# Minibinder interface review: an Enterococcus sigma factor

## The starting design

The target is a sigma-70 family RNA polymerase sigma factor from Enterococcus, possibly a single domain of it. The binder is a helical minibinder of 75 residues. All structures and binding outcomes here are computer predictions, not measurements.

Target sequence: MLDRELIEELKARNFEALEHLITEYGEAIIRTVHAILCESHEQSEWEAVENTIFYTIWEKIGDFDPKKASFITWLLMIARSKAIDQKRKLARDYHEDDGEKLNKLADQEDDPLAQETFLELVDCLSQEDQQIFLLYYFYQVSPKDIAKTLSFEQSQVYNRLSRGRSKLRQKFAERSDSFGF

Starting binder: SDALRQKAIAALEQFIAYAEASPEDTEAKREIIRIAKQLLDQAENMSDELPERPKRKFYIYPLPVVKILYDILNQ

Predicted complex (target, then binder):
Amino acid sequence: MLDRELIEELKARNFEALEHLITEYGEAIIRTVHAILCESHEQSEWEAVENTIFYTIWEKIGDFDPKKASFITWLLMIARSKAIDQKRKLARDYHEDDGEKLNKLADQEDDPLAQETFLELVDCLSQEDQQIFLLYYFYQVSPKDIAKTLSFEQSQVYNRLSRGRSKLRQKFAERSDSFGF
Amino acid sequence: SDALRQKAIAALEQFIAYAEASPEDTEAKREIIRIAKQLLDQAENMSDELPERPKRKFYIYPLPVVKILYDILNQ
Repeated sequence: MLDRELIEELKARNFEALEHLITEYGEAIIRTVHAILCESHEQSEWEAVENTIFYTIWEKIGDFDPKKASFITWLLMIARSKAIDQKRKLARDYHEDDGEKLNKLADQEDDPLAQETFLELVDCLSQEDQQIFLLYYFYQVSPKDIAKTLSFEQSQVYNRLSRGRSKLRQKFAERSDSFGF
Repeated sequence: SDALRQKAIAALEQFIAYAEASPEDTEAKREIIRIAKQLLDQAENMSDELPERPKRKFYIYPLPVVKILYDILNQ
């Protein structure tokens, strides 16, 4: 199913669109949640967080702008945001120091304007490489987990990061347009 | 906001100091330092009088950008 068709069905509030969303993107979303909620005591929360993510996508689909991000990038931003929120909550209940560490990450990564600015920085890259840069640099996902999430070989992720950095170095060297403004 | 601008300034200043402390003197290193100094100048001189177009300059998120610069410098 094309992303445009799925987005239209979600906007039309067709419940079968949730099933299509899970079929097309469920594995990528679930892998993102599992990568963030990786501790044994966090695993009981996987299903609840995943359900929250799907309902958040349903609720917020009207806010999706294809000019700002690809659909998969937008979905993974929501998935990561919700998983981090749950990890913060669990860390406060389990151990105070872990909660403080996650608060620092959340403060830096949940600013919508920071996400938009980062996407503008990498807009010279292909859509797939933008996703890799967003996950690696903005969300601090390991190359191993990026490969799993996007169904790449791990070597492909390393190569795309290297080529993307070379393209960004060229963009930064161009004096007036370092951030795509 | 101004808080993001101040974070960008601090992160760029830290990166420049790190890069300048390196004993290597390559053209690649000089280029990355020059780029970082240009970005710092933009962040420091960002006017409160906003022109119609470049609002995105006020919202540069520093940590991912600086991590990219570190990786480029060290590759």

The binder rests mainly on its third helix. Its Tyr59 and Ile60 lie against target Leu113 and Thr117, and Tyr61 hydrogen-bonds to the backbone of target Gln108. Binder Pro64 and Ile68 cover an aromatic patch formed by target Phe118, Tyr137 and Phe138. Further along, binder Asp71 hydrogen-bonds to Tyr137, and Ile72 leans on target Arg165 and Arg169. From helix 2, Ile35 reaches target Phe172 and Ala173.

Each design is compared with the parent sequence, meaning the best one so far. Replacements are always in the binder, and residues numbered above 100 belong to the target.

## The face of helix 3

The first design has methionine in place of both Lys57 and Leu63, and predicted binding persists essentially unchanged. Lys57 has no stable partner, whereas Met57 touches target Phe181. Meanwhile, Met63 gives up the contact that leucine makes with target Gln108. The gain and loss may cancel, or both may be minor. The parent sequence stays.

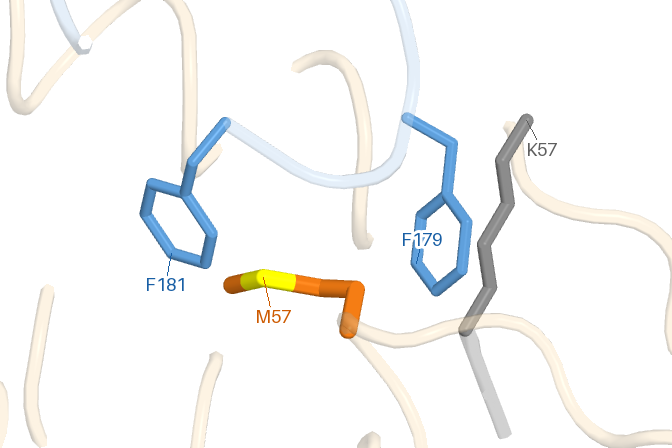
Methionine in place of Lys57 near target Phe179 and Phe181, with the old side chain gray, the new one orange and target residues blue. The close-ups each come from a single predicted structure, whose polar contacts are dashed; some don't hold up in repeat predictions, and the text doesn't count them.

With aspartate in place of Leu63, leucine in place of Val65 and glutamine in place of Lys67, predicted recognition of the target is poorer than in the parent sequence. Leu63 and Lys67 ordinarily rest on target Gln108 and Tyr137, while Val65 only grazes Leu121. Shorter polar side chains may cover those surfaces less well, but the design has no reliable placement to confirm this, and it is dropped.

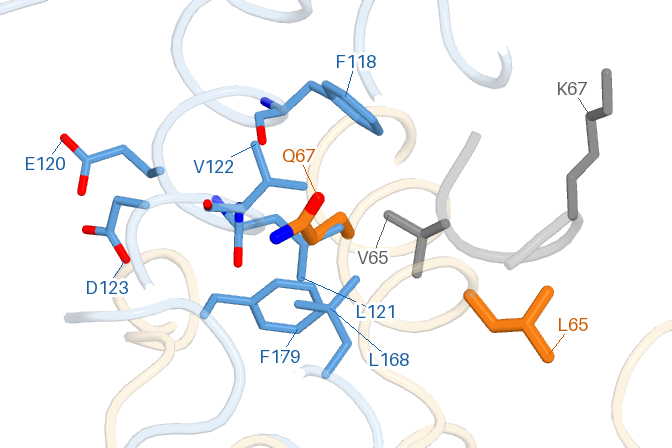
Glutamine in place of Lys67 and leucine in place of Val65, overlaid on the parent pose, with target Phe118, Leu121 and Leu168.

Combining threonine in place of Leu63, tryptophan in place of Lys67 and glutamate in place of Ile72 is likely a setback. Glutamate might seem a natural partner for target Arg165 and Arg169, yet isoleucine can pack against the hydrocarbon parts of those side chains. Losing that packing, or crowding target Tyr137 with tryptophan, could be responsible. No dependable pose emerges, and the parent sequence is retained.

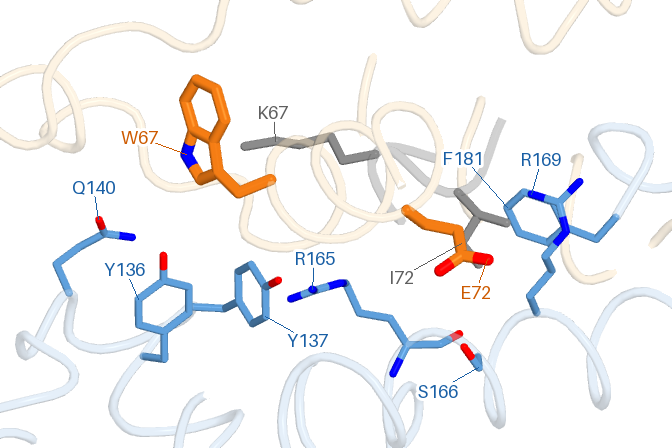
Glutamate in place of Ile72 and tryptophan in place of Lys67, with target Tyr137, Arg165 and Arg169.

## Target Arg169 and the aromatic patch

Introducing glutamate in place of Ala28, glutamine in place of Glu31 and tyrosine in place of Pro64 should make binding much tighter. On helix 2, Ala28 and Glu31 hardly reach target Arg169 and Ala173, respectively. Now Glu28 forms a salt bridge with Arg169, and Gln31 hydrogen-bonds to the same arginine while packing on it and Ala173. Tyr64 keeps proline's contacts with target Phe118 and Phe138, though not Tyr137. Its broad ring plausibly suits these phenylalanines, and removing proline may relax helix 3.

The binder also shifts. Leu4 and Lys7 pick up target Gln108 and Arg53 reaches Leu113, while Tyr61 leaves Ala114 and Ile68 leaves Phe118 and Leu168. No single replacement can be credited, and all three pass into the new parent sequence.

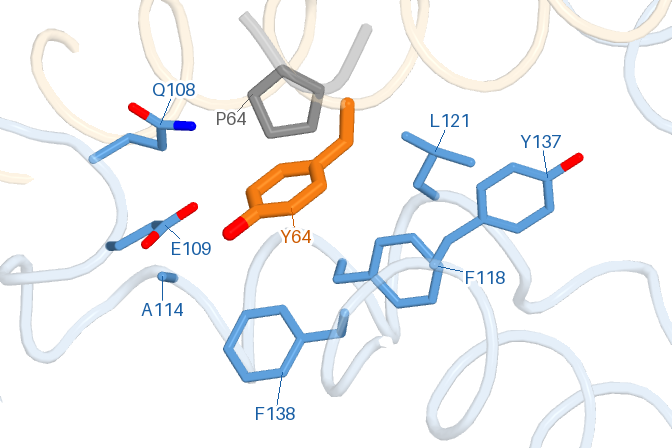
Tyrosine in place of Pro64, with target Phe118, Tyr137 and Phe138.

As far as predicted binding goes, glutamine in place of Lys67 with aspartate in place of Ile72 is strongly detrimental. In the parent sequence, these positions still pack on target Tyr137 and on Arg165 and Arg169. The variant cannot be placed with confidence, but a second poor result with an acid at position 72 suggests that charge pairing is no substitute for nonpolar bulk there. Position 67 changes both times too, so the inference is tentative. Neither replacement is kept.

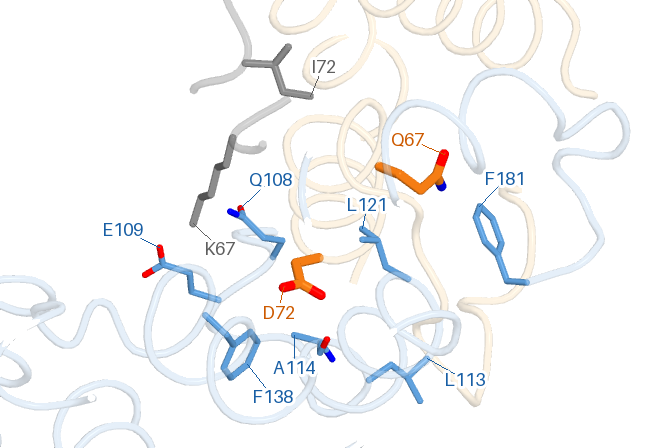
Aspartate in place of Ile72 and glutamine in place of Lys67, overlaid on the parent pose, with target Ala114, Leu121 and Phe138.

## Tyr61 and its neighbours

The next design carries leucine in place of Tyr61, tryptophan in place of Tyr64 and aspartate in place of Ile72, and predicted binding deteriorates sharply. Since the shift, Tyr61 sits against target Leu121, Phe172 and Phe181. Leucine may underfill that space, and tryptophan may be too large beside Phe118 and Phe138. With Asp72 also present and no trustworthy pose, the causes cannot be separated. The design is set aside.

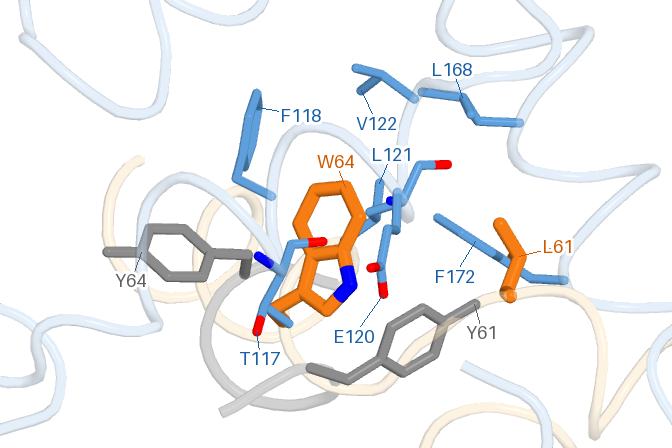
Tryptophan in place of Tyr64 and leucine in place of Tyr61, overlaid on the parent pose, with target Phe118, Leu121 and Phe172.

In the design with alanine in place of Glu28, phenylalanine in place of Tyr59 and glutamate in place of Tyr61, modelled recognition is far poorer than in the parent sequence. Tyr59 has no steady contact to lose by now. Alanine, however, cannot form the salt bridge to target Arg169, and Glu61 would bring charge into a hydrophobic cluster. Either could explain the lack of a settled pose, and nothing is carried forward.

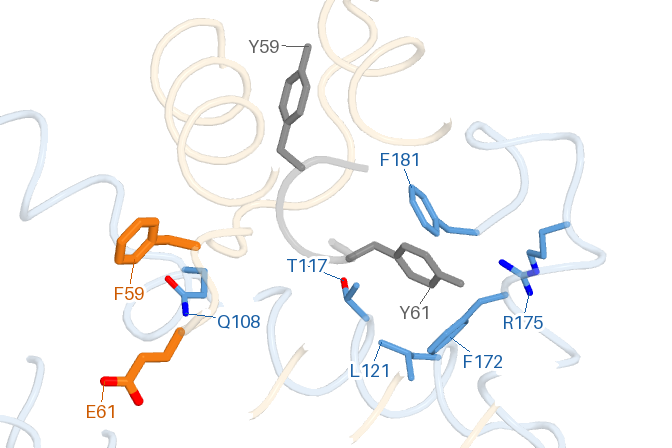
Glutamate in place of Tyr61 and phenylalanine in place of Tyr59, overlaid on the parent pose, with target Leu121, Phe172 and Phe181.

A design with threonine in place of Lys7, aspartate in place of Tyr61 and serine in place of Val65 is likely a major setback. In the parent sequence, Lys7 hydrogen-bonds to target Gln108, and Val65 joins Tyr61 on Leu121 and Phe172. Small polar residues would probably leave those hydrophobic side chains poorly covered, although the variant's placement is too uncertain to show it. The parent sequence stands.

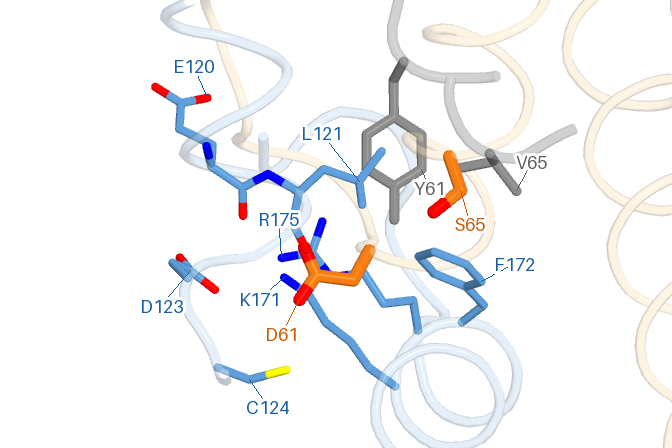
Aspartate in place of Tyr61 and serine in place of Val65, overlaid on the parent pose, with target Leu121 and Phe172.

## Helix 2 and the flanking contacts

Putting arginine in place of Gln38 and aspartate in place of Ile72 should make binding much weaker. Gln38 has no lasting target contact, so the more evident loss is the packing of Ile72 on target Arg165 and Arg169. Every design so far with Asp72 lacks a credible pose, this one included, which casts suspicion on the aspartate. The pair is rejected.

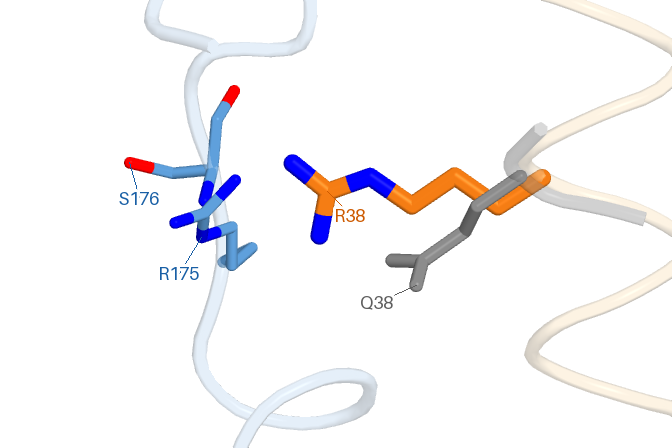
Arginine in place of Gln38, overlaid on the parent pose, with target Arg175 and Ser176.

For predicted binding, aspartate in place of Glu28, tyrosine in place of Phe58 and phenylalanine in place of Lys67 are together highly detrimental. Aspartate keeps the charge but may be too short to reach target Arg169. Tyrosine adds a hydroxyl where Phe58 meets target Phe181, and a rigid ring may fit Tyr137 less well than flexible lysine. Without a reliable pose these remain possibilities, and the design goes no further.

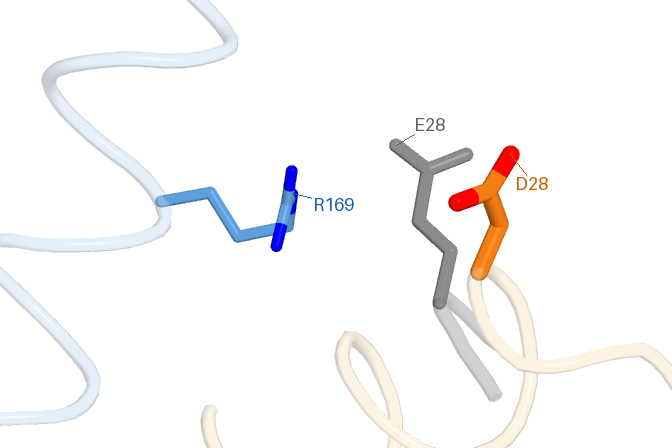
Aspartate in place of Glu28, overlaid on the parent pose, with target Arg169.

Next come serine in place of Leu4, asparagine in place of Ile35 and valine in place of Ile72; relative to the parent sequence, computed binding deteriorates greatly. The original residues pack on target Gln108, on Phe172 and Ala173, and on Arg165 and Arg169, respectively. Each replacement removes nonpolar surface, a plausible reason why no firm placement appears. None is adopted.

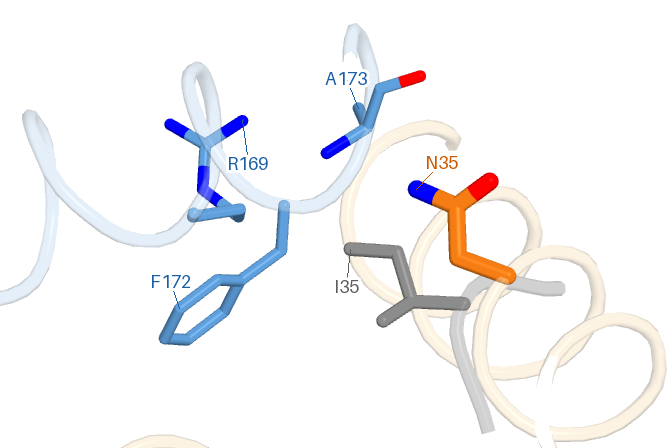
Asparagine in place of Ile35, overlaid on the parent pose, with target Arg169, Phe172 and Ala173.

With glutamate in place of Met46 and serine in place of Ile68, expected recognition falls far below that of the parent sequence. Met46 reaches from a loop to target Phe179, while Ile68 sits centrally among Tyr137, Arg165 and Phe172. The variant's pose is unresolved, but both replacements would trade hydrophobic packing for polar groups beside aromatic rings. The parent sequence is kept.

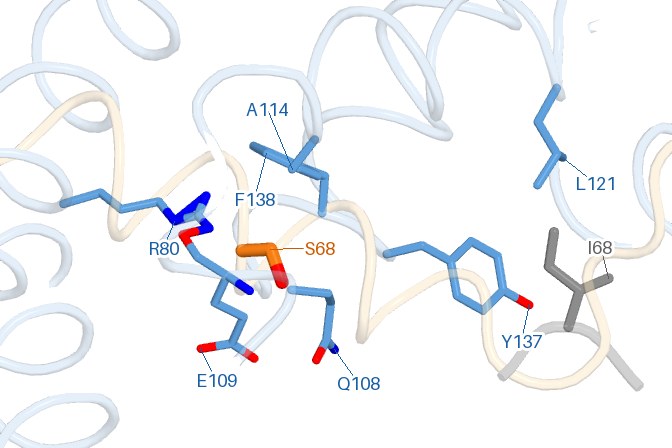
Serine in place of Ile68, overlaid on the parent pose, with target Leu121, Tyr137 and Phe138.

Arginine in place of Lys7 with glutamine in place of Ile32 is likely a large step backward. Lys7 hydrogen-bonds to target Gln108, which arginine could in principle also do. Ile32 packs on target Arg169, and glutamine may support that side chain less well or unsettle helix 2. With no convincing pose, the contacts do not account for so large a loss. Both replacements are discarded.

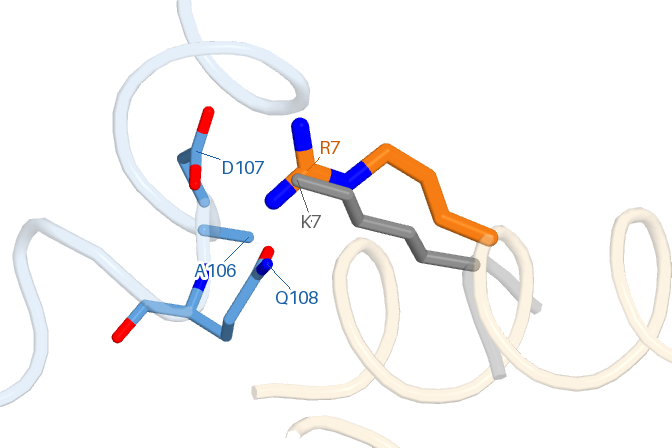
Arginine in place of Lys7, overlaid on the parent pose, with target Asp107 and Gln108.

## Around target Phe172

Adding arginine in place of Gln38 and alanine in place of Pro62 should make binding tighter. Where glutamine has no steady partner, the longer Arg38 hydrogen-bonds to the backbone of target Phe172. Position 62 makes no stable contact either way, so any benefit from alanine is probably indirect, perhaps a more regular helix. Elsewhere, binder Gln75 gains a hydrogen bond to target Arg165, and Ile60 loses touch with Asp111.

The two replacements cannot be credited separately, though the result adds to the suspicion that Asp72 causes the earlier loss seen with Arg38. This design becomes the parent sequence.

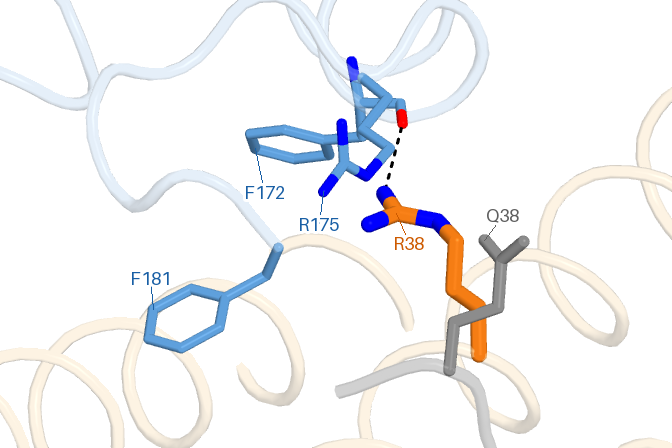
Arginine in place of Gln38, with target Phe172, Arg175 and Phe181.

As far as predicted binding goes, serine in place of Phe58, alanine in place of Ile68 and glycine in place of Leu69 are severely detrimental. Phe58 covers target Phe179 and Phe181, Ile68 meets Tyr137, Arg165 and Phe172, and Leu69 just brushes Phe172. Shrinking all three probably hollows out the interface, and glycine may loosen the helix. No secure pose results, and the parent sequence is unchanged.

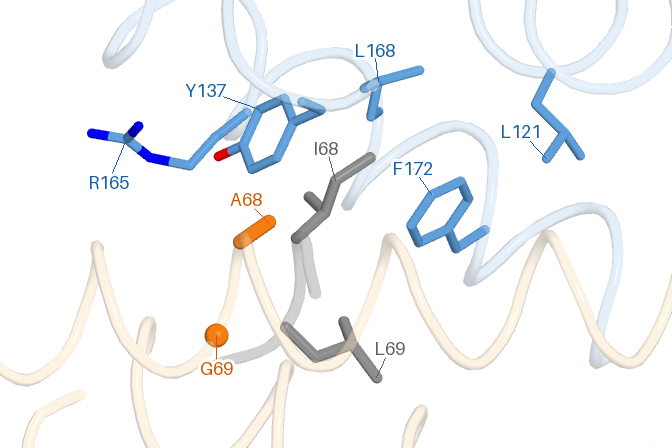
Alanine in place of Ile68 and glycine in place of Leu69, with target Tyr137, Arg165 and Phe172.

## What this target wants

The best design overall carries Glu28, Gln31, Arg38, Ala62 and Tyr64. Its interface is modelled with confidence, and it is predicted to bind far better than the starting design.

Final binder: SDALRQKAIAALEQFIAYAEASPEDTEEKRQIIRIAKRLLDQAENMSDELPERPKRKFYIYALYVVKILYDILNQ

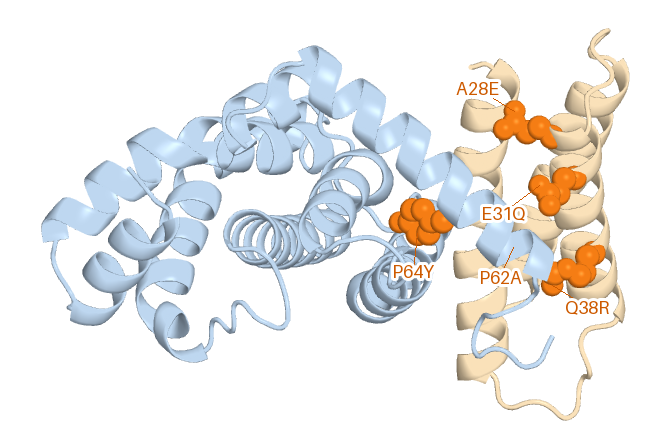
The final complex, with the target pale blue, the binder pale orange and side chains that differ from the start as orange spheres.

The predictions favor a hydrophobic, aromatic face on binder helix 3. Phe58 covers target Phe179 and Phe181, Tyr61 meets Leu121, Phe172 and Phe179, and Tyr64 lies on Phe118 and Phe138. Branched nonpolar residues complete the surface: binder Ile35, Val65 and Ile68 around target Phe172, and Ile60 along Leu113, Ala114 and Thr117.

Target Arg169 appears to want both polar partners and packing, supplied by binder Glu28 and Gln31 together with Ile32 and Ile72. Around the edges, the favored design uses polar side chains. Binder Arg38 and Gln42 hydrogen-bond to the target backbone, Asp71 to Tyr137 and Gln75 to Arg165, while Lys67 rests on Tyr137. Binder Arg53, Arg56 and Lys57 form salt bridges with the acidic stretch of target Asp110, Glu116 and Glu120.

The predictions disfavor designs with acids at binder position 61 or 72, small or polar residues at the hydrophobic contacts, a shorter side chain at 28, or a replacement for Lys67. Because every design changes several residues at once, these are recurring patterns rather than isolated effects.